Antibody Fv design against a Parabacteroides DUF4248 protein

The target is a DUF4248 domain-containing protein from Parabacteroides.

Target sequence: MEDKKTQLSPWGRAYGVTEFAQLYFPGHTPVIAYKRMWEWIRTSRGLKAKLEAAGWMKFQKLYTPKQVGVLIEHLGEP

Starting Fv, numbered sequentially along each chain: VH: QVQLVQSGAEVKKPGSSVKVSCKASGGISEELNPHWVRQAPGQGLEWIGRILAIFDETNYNQKFKGRATITADKSTSTAYMELSSLRSEDTAVYYCARFLNTGGRYSFYWGQGTLVTVSS VL: QIQLTQSPSSLSASVGDRVTITCSASSSVYYLYWYQQKPGKAPKAWIYYGSTLASGVPSRFSGSGSGTDYTLTISSLQPEDFATYYCQQSNGGRWTFGGGTKVEIK

Backbone model:
């Protein structure tokens, strides 16, 4: 059997932007966690562009499953 | 193919320090976010800590309170773990490990391990 | 912090046997992994997210479970499967390992 897909992956759903950020920064308030996530996205080479290609728009309250996949691929697992 | 290559085995005296390196090769990675894990002879795996290099933010297992220091040098794609005030029970193989996603496949990559022996 | 309890700590089995290993968490986890480790080698990721086999892992391995209770099963044990198996979880960048289960030849 080959590792073809992730059947029970937690990254196959949408996340609230603050919900997702707190996975990486659980010691912070939702607002601070999101600010850190945004800083990471903005300063990581190519990440913002990849998110935009996945349909991201400024002031979104959710990351779509596609956008979550981009974030996990680029930033690694929380 | 990504590889994590660790520094060589070390023999140390009690009370001294050791610094183990872990170099990523086979790709450019801006995110040096390794975890460090050790395994004493005949024992299980024990998490030491991790770093998020972009924020210079570390988390440590409380067991290593004040003794472990994890750092990263992005220019050389190298992470370091330093353990001070060594005791005989710190004799273990020390591993670095990273989660990587390449082409939609998720993998944990582990270094080959570094044996640190603490003896008089 | 989340604690993982593996059972049994060791077992002896013959080639062809069905082997079951459990991992019980002190509270619900999202990111449970299984590793295989052979003596003198680094652990290898074996099962992701409780049930997804890593690349190259034979289909005789399976994982199941959710929340607090997870199981690794080998349907027909082979000589190359004699190893120590660890479960591991991640929560906010912090890792916890189970104590391991050593699978030995009978």
């Amino acid at each position: 059997m080959e590792d073809k897909k992730t059947q029970l992956s937690p990254w196959g759903r949408a996340y609230g932007v603050t919900e997702f950020a707190q996975l990486y920064f659980p010691g912070h308030t939702p607002v601070i966690a999101y600010k850190r996530m945004w800083e990471w996205i903005r300063t990581s080479r190519g990440l913002k562009a990849k998110l935009e290609a996945a349909g991201w728009m400024k002031f979104q309250k959710l990351y779509t499953p596609k956008q979550v996949g981009v974030l996990i691929e680029h930033l690694g697992e929380p | 193919q990504v590889q994590l290559v660790q520094s060589g085995a070390e023999v140390k005296k009690p009370g001294s320090s050791v610094k183990v390196s872990c170099k990523a090769s086979g790709g450019i990675s801006e995110e040096l976010n390794p975890h460090w894990v050790r395994q004493a002879p005949g024992q299980g795996l024990e998490w030491i800590g991790r770093i998020l290099a972009i924020f210079d933010e570390t988390n440590y297992n409380q067991k290593f309170k004040g003794r472990a220091t994890i750092t990263a040098d992005k220019s050389t794609s190298t992470a370091y773990m330093e353990l001070s005030s060594l005791r005989s029970e710190d004799t273990a193989v020390y591993y670095c490990a990273r989660f990587l996603n390449t082409g939609g496949r998720y993998s944990f990559y582990w270094g080959q391990g570094t044996l640190v022996t603490v003896s008089s | 912090q989340i604690q993982l309890t593996q059972s049994p700590s060791s077992l002896s089995a013959s080639v062809g046997d069905r082997v079951t290993i459990t991992c019980s968490a002190s509270s619900s986890v999202y990111y449970l992994y299984w590793y295989q480790q052979k003596p003198g080698k680094a652990p290898k990721a074996w099962i992701y997210y409780g049930s997804t086999l890593a690349s190259g892992v034979p289909s005789r391995f399976s994982g199941s479970g959710s929340g607090t209770d997870y199981t690794l099963t080998i349907s027909s044990l082979q000589p190359e499967d004699f190893a120590t198996y660890y479960c591991q979880q991640s929560n906010g960048g912090r890792w916890t390992f189970g104590g391991g289960t050593k699978v030995e030849i009978k």

Nothing here was measured in a lab; the structures and binding outcomes are all predictions.

1. Heavy-chain E57I with Y106L is predicted to bind more weakly than the starting design. In CDR-H2, E57 forms a salt bridge with target R36, while Y106 in CDR-H3 only grazes target D3. Isoleucine cannot pair with a charge, a plausible cost, but the candidate has no reliable pose and neither change is tested alone.

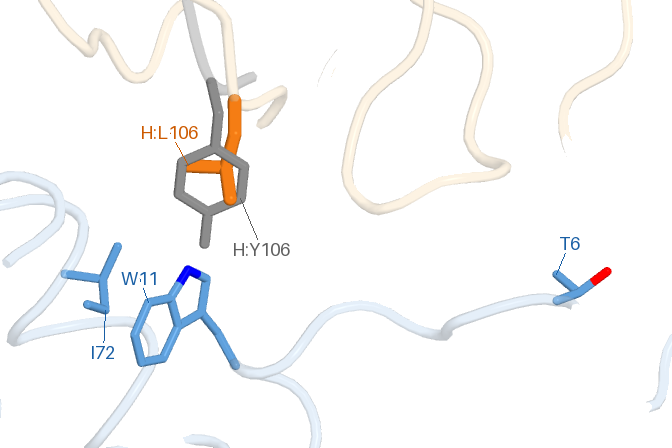
Heavy-chain Y106L, with the old side chain gray, the new one orange, and target T6, W11 and I72 blue. These views use one predicted model apiece and draw its polar contacts as dashes; the discussion ignores those that don't recur across predictions.

2. With light-chain Y49F, the Fv is predicted to bind more weakly. This CDR-L2 tyrosine rests against target S9 and P10 and hydrogen-bonds to target W11. Phenylalanine keeps the ring, yet no dependable pose emerges, suggesting that the hydroxyl helps anchor this target loop.

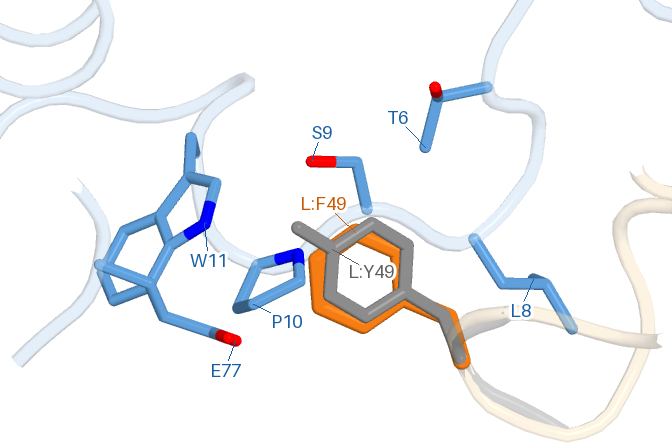
Light-chain Y49F laid onto the earlier pose, near target S9, P10, W11 and E77.

3. Heavy-chain I54V plus N101G leaves predicted binding about the same, so neither is kept. Shortening residue 54 in CDR-H2 preserves packing against target W40 but gives up T43. Residue 101 in CDR-H3 stays marginal. New hydrogen bonds, from heavy-chain N33 and G103 to target L75 and E73 respectively, may offset the loss.

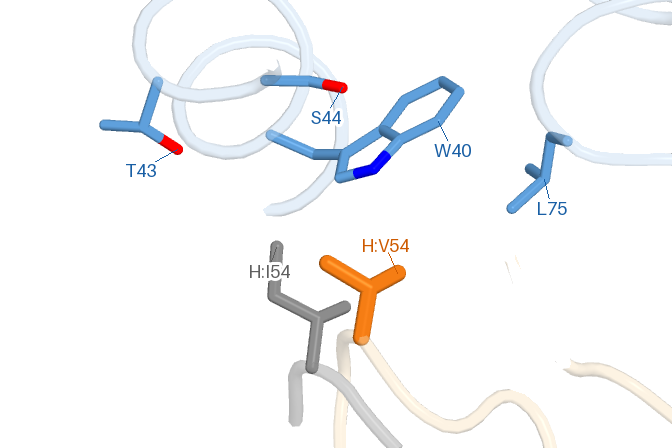
Heavy-chain I54V beside target W40, T43, S44 and L75.

4. Light-chain Y31D and G93Y give a candidate predicted to bind far more weakly. Y31 in CDR-L1 lies against target P10 and W11, and G93 in CDR-L3 skims target P78. The new pose is unresolved, but a charge on that nonpolar patch and a ring replacing glycine could both hurt.

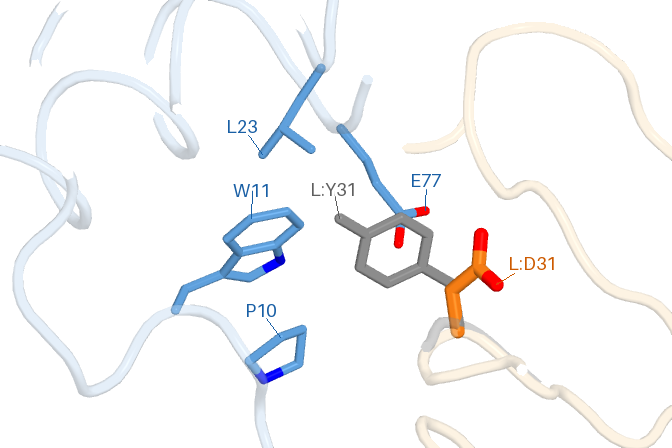
Light-chain Y31D laid onto the earlier pose, near target P10, W11, L23 and E77.

5. Heavy-chain G104R is predicted to bind more weakly. This CDR-H3 glycine has no lasting target contact and the candidate cannot be placed reliably, so contacts do not explain the result.

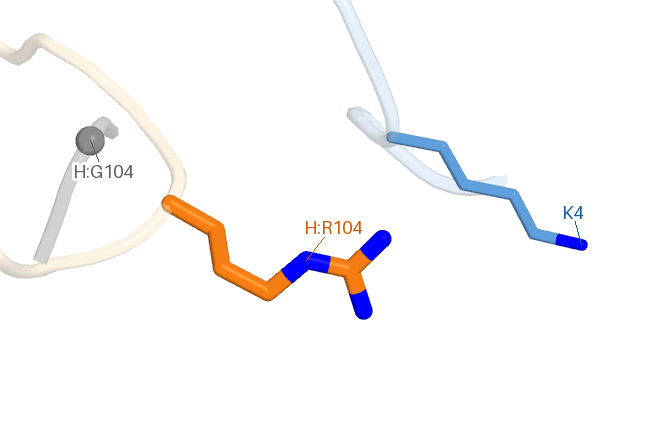
Heavy-chain G104R laid onto the earlier pose, near target K4.

6. Carrying light-chain G93W alone, the Fv is predicted to bind more weakly. Glycine just reaches P78, the target's last residue, whereas tryptophan leaves the pose uncertain. CDR-L3 may need a small or flexible residue here, which would also fit candidate 4.

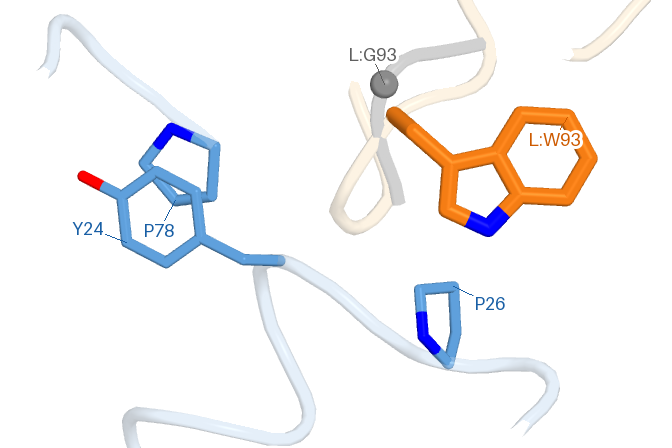
Light-chain G93W beside target Y24, P26 and P78.

7. Pairing heavy-chain E57F with light-chain G92S weakens predicted binding. Phenylalanine cannot keep the salt bridge to target R36, and serine adds a side chain where CDR-L3 brushes target L23 and P26. No trustworthy pose results, and either change could be responsible.

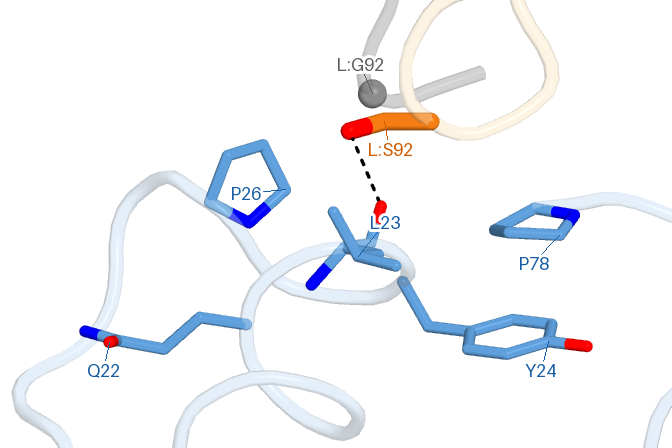
Light-chain G92S beside target L23, Y24, P26 and P78.

8. Heavy-chain N101D with light-chain Y33F is predicted to bind far more weakly. Y33F removes the hydroxyl that bonds to target E77, while N101D puts a negative charge near target E73. Both seem ill suited to an acidic surface, though there is no firm pose to confirm it.

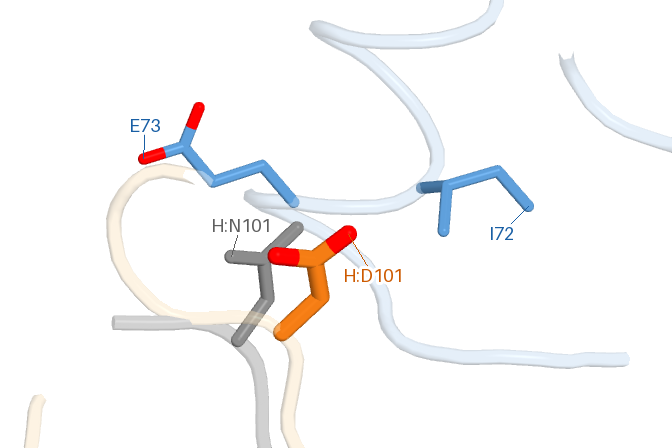
Heavy-chain N101D laid onto the earlier pose, near target I72 and E73.

9. Heavy-chain G104H and light-chain S55A together are predicted to bind more weakly. G104 has no regular partner, and S55 in CDR-L2 hardly meets target D3. The candidate's placement is uncertain, and such faint starting contacts offer no explanation.

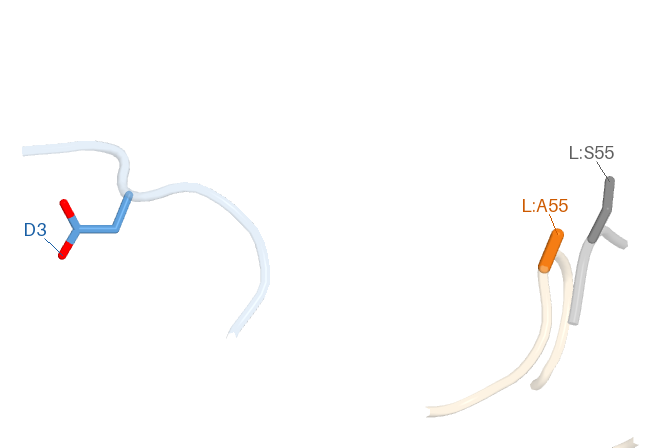
Light-chain S55A beside target D3.

10. With heavy-chain F55N and N101G, the Fv is predicted to bind far more tightly and becomes the running best. F55 in CDR-H2 sits against target F25, R36 and W40; in a shifted pose, N55 instead meets and hydrogen-bonds to target S44. G101 makes no stable contact. Heavy-chain I54 moves from target W40 to S44, and heavy-chain L52 gains target L75. Heavy-chain E31 trades its bond to target S44 for a salt bridge with K50, while heavy-chain E57 loses its bridge to target R36. Since N101G also appears in the neutral candidate 3, the polar residue at 55 may drive the shift, but it is never tested alone.

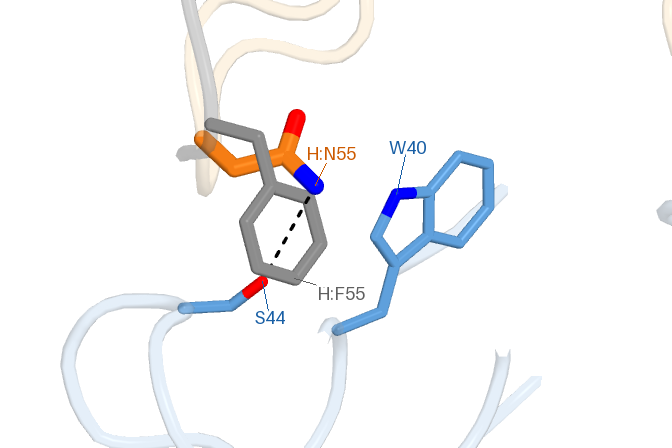
Heavy-chain F55N near target W40 and S44, with the old binder laid onto the new pose.

11. Adding heavy-chain R50I and light-chain Y49T gives a candidate predicted to bind far more weakly than the running best. R50 in CDR-H2 lightly touches target W40 and L75, and Y49 still covers target S9 and P10. Threonine probably cannot replace that ring, though no clear pose emerges and R50I may contribute.

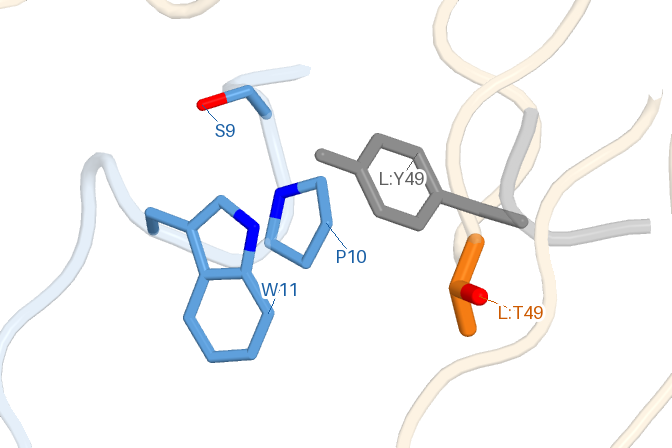
Light-chain Y49T beside target S9, P10 and W11.

12. Heavy-chain Y106M with light-chain Y49T is predicted to bind more weakly. Y106 packs against target W11 and I72, but the pose shifts and methionine lies on target S9 and P10 instead, while T49 keeps only P10. The salt bridge to target K50, a hydrogen bond to S9 and some packing on E77 also go. Losing either aromatic ring could loosen the fit.

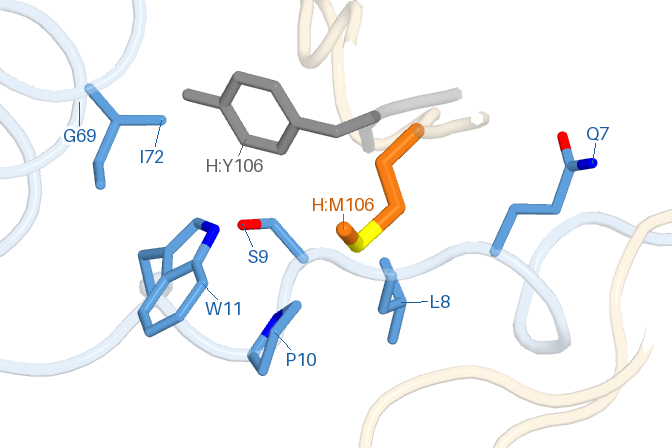
Heavy-chain Y106M beside target S9, P10, W11 and I72.

13. Heavy-chain G104P plus light-chain W95M makes little difference to predicted binding and is not kept. Proline loses G104's backbone hydrogen bond to target S9, and methionine loses W95's faint CDR-L3 contact with target E77. Light-chain Y30 gains contacts with target W11, R13 and Y15, perhaps balancing these losses and reduced packing elsewhere.

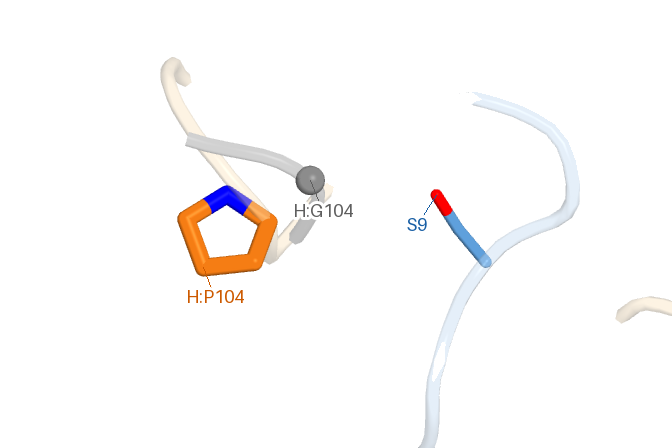
Heavy-chain G104P beside target S9.

14. Given light-chain Y49R, the Fv is predicted to bind far more weakly. A flexible, charged side chain replaces the ring on target S9 and P10, and no convincing pose remains. Together with the phenylalanine result, this suggests the site prefers tyrosine specifically.

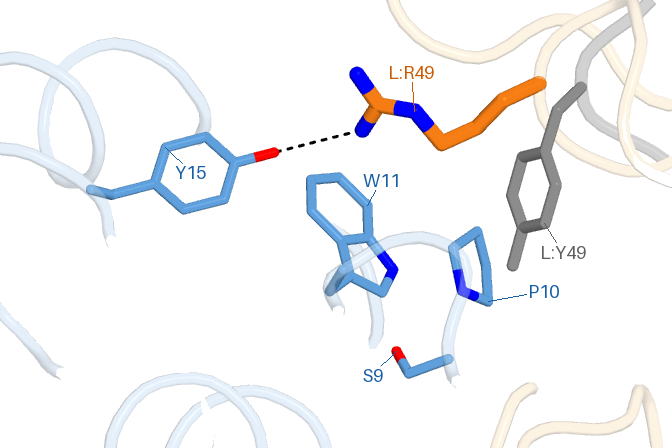
Light-chain Y49R beside target S9, P10, W11 and Y15.

15. Heavy-chain L52I is predicted to bind more tightly and joins the running best. Both isomers pack against target W40 and L75, so isoleucine's branching may simply seat CDR-H2 better on these helical residues. Light-chain G92 gains a backbone hydrogen bond with target L23, and heavy-chain K74 no longer sits near the like-charged target R45. The gain comes despite losing the salt bridge to target K50 and a backbone bond to R45.

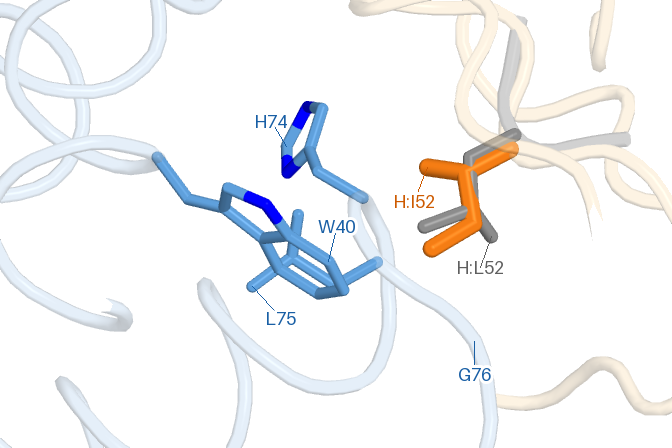
Heavy-chain L52I beside target W40, H74, L75 and G76.

16. With heavy-chain F99W and light-chain N91F, predicted binding is essentially unchanged, and the running best stands. In CDR-H3, tryptophan keeps target W11 and E77, adds I72 and hydrogen-bonds to E77. In CDR-L3, phenylalanine firms up a glancing contact with target P26. Heavy-chain Y106 loses its packing on target W11, however, which may cancel these gains.

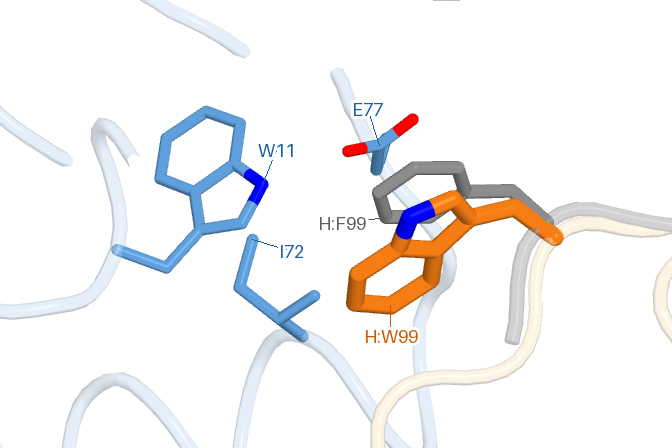
Heavy-chain F99W beside target W11, I72 and E77.

17. Heavy-chain E57F and light-chain Y31L yield a candidate predicted to bind more tightly, and both enter the running best. Unlike in candidate 7, E57 has no salt bridge to lose and rests on target W40, where an aromatic ring plausibly fits better. L31 keeps target W11 and swaps P10 for P78, staying nonpolar where the earlier aspartate was charged. Heavy-chain F99 also gains target I72, although heavy-chain K74 again nears target R45. Neither change can take sole credit.

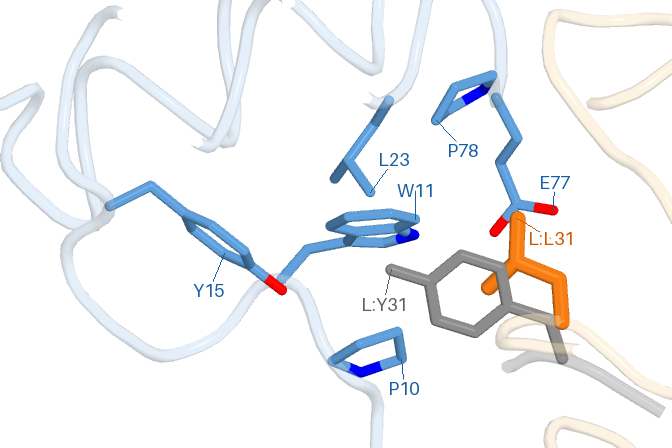
Light-chain Y31L beside target P10, W11 and P78.

18. Heavy-chain E31H with light-chain G93K is predicted to bind far more weakly. Histidine in CDR-H1 preserves glutamate's packing and hydrogen bond with target H74. Lysine grazes target F25, whereas glycine skims E77 and P78. Light-chain Y30 loses its hold on target P10, W11 and Y15, possibly because lysine disturbs the neighboring loop, but the two changes are not separated.

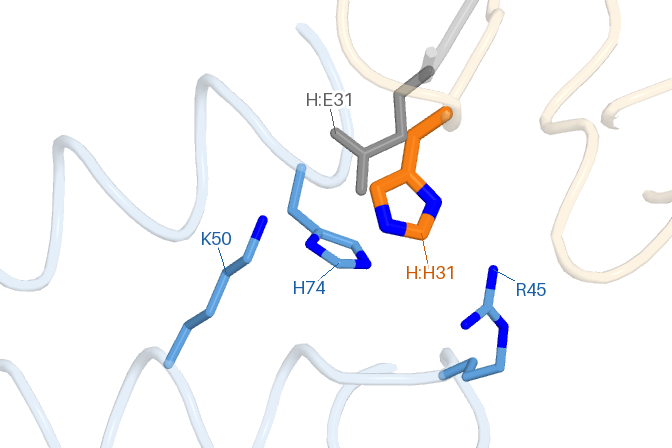
Heavy-chain E31H beside target R45, K50 and H74.

The best design overall is candidate 17, carrying heavy-chain L52I, F55N, E57F and N101G and light-chain Y31L. It has a confidently modelled interface and is predicted to bind far more tightly than the start.

Its sequence: VH: QVQLVQSGAEVKKPGSSVKVSCKASGGISEELNPHWVRQAPGQGLEWIGRIIAINDFTNYNQKFKGRATITADKSTSTAYMELSSLRSEDTAVYYCARFLGTGGRYSFYWGQGTLVTVSS VL: QIQLTQSPSSLSASVGDRVTITCSASSSVYLLYWYQQKPGKAPKAWIYYGSTLASGVPSRFSGSGSGTDYTLTISSLQPEDFATYYCQQSNGGRWTFGGGTKVEIK

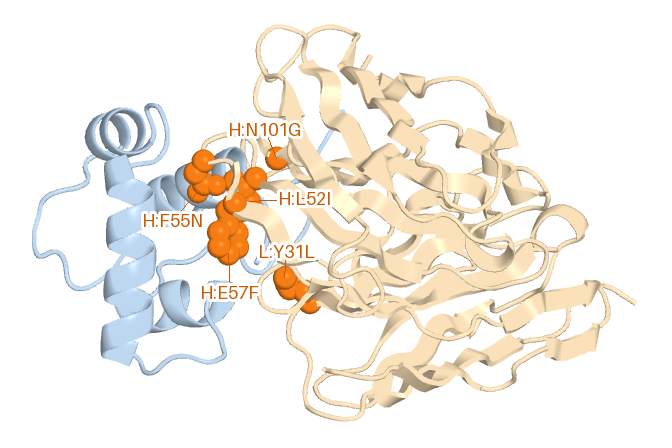
The final complex, with the target pale blue, the binder pale orange and side chains that differ from the start as orange spheres.

On the heavy chain, the predictions favor nonpolar I52 and F57 against target W40, I54 along target S44 and R45, and a small hydrogen-bonding residue, N55, at target S44. Heavy-chain E31 and N33 supply polar partners for target H74, while aromatic F99 and Y106 cover the target surface around W11, I72 and E77.

On the light chain, they favor tyrosines at 33 and 49, whose hydroxyls bond to target E77, with the ring of 49 over target S9 and P10. Target W11 takes aromatic or aliphatic packing from light-chain Y30 and L31, and light-chain S90 and G92 bond to the target backbone at P78 and L23.

The predictions argue against replacing light-chain Y49 or putting bulk at light-chain 93. With less certainty, they also disfavor aspartate at light-chain 31 or heavy-chain 101, and large polar residues at heavy-chain 104. Preferences can depend on the pose: phenylalanine at heavy-chain 57 features in a predicted improvement only once the salt bridge there is already gone.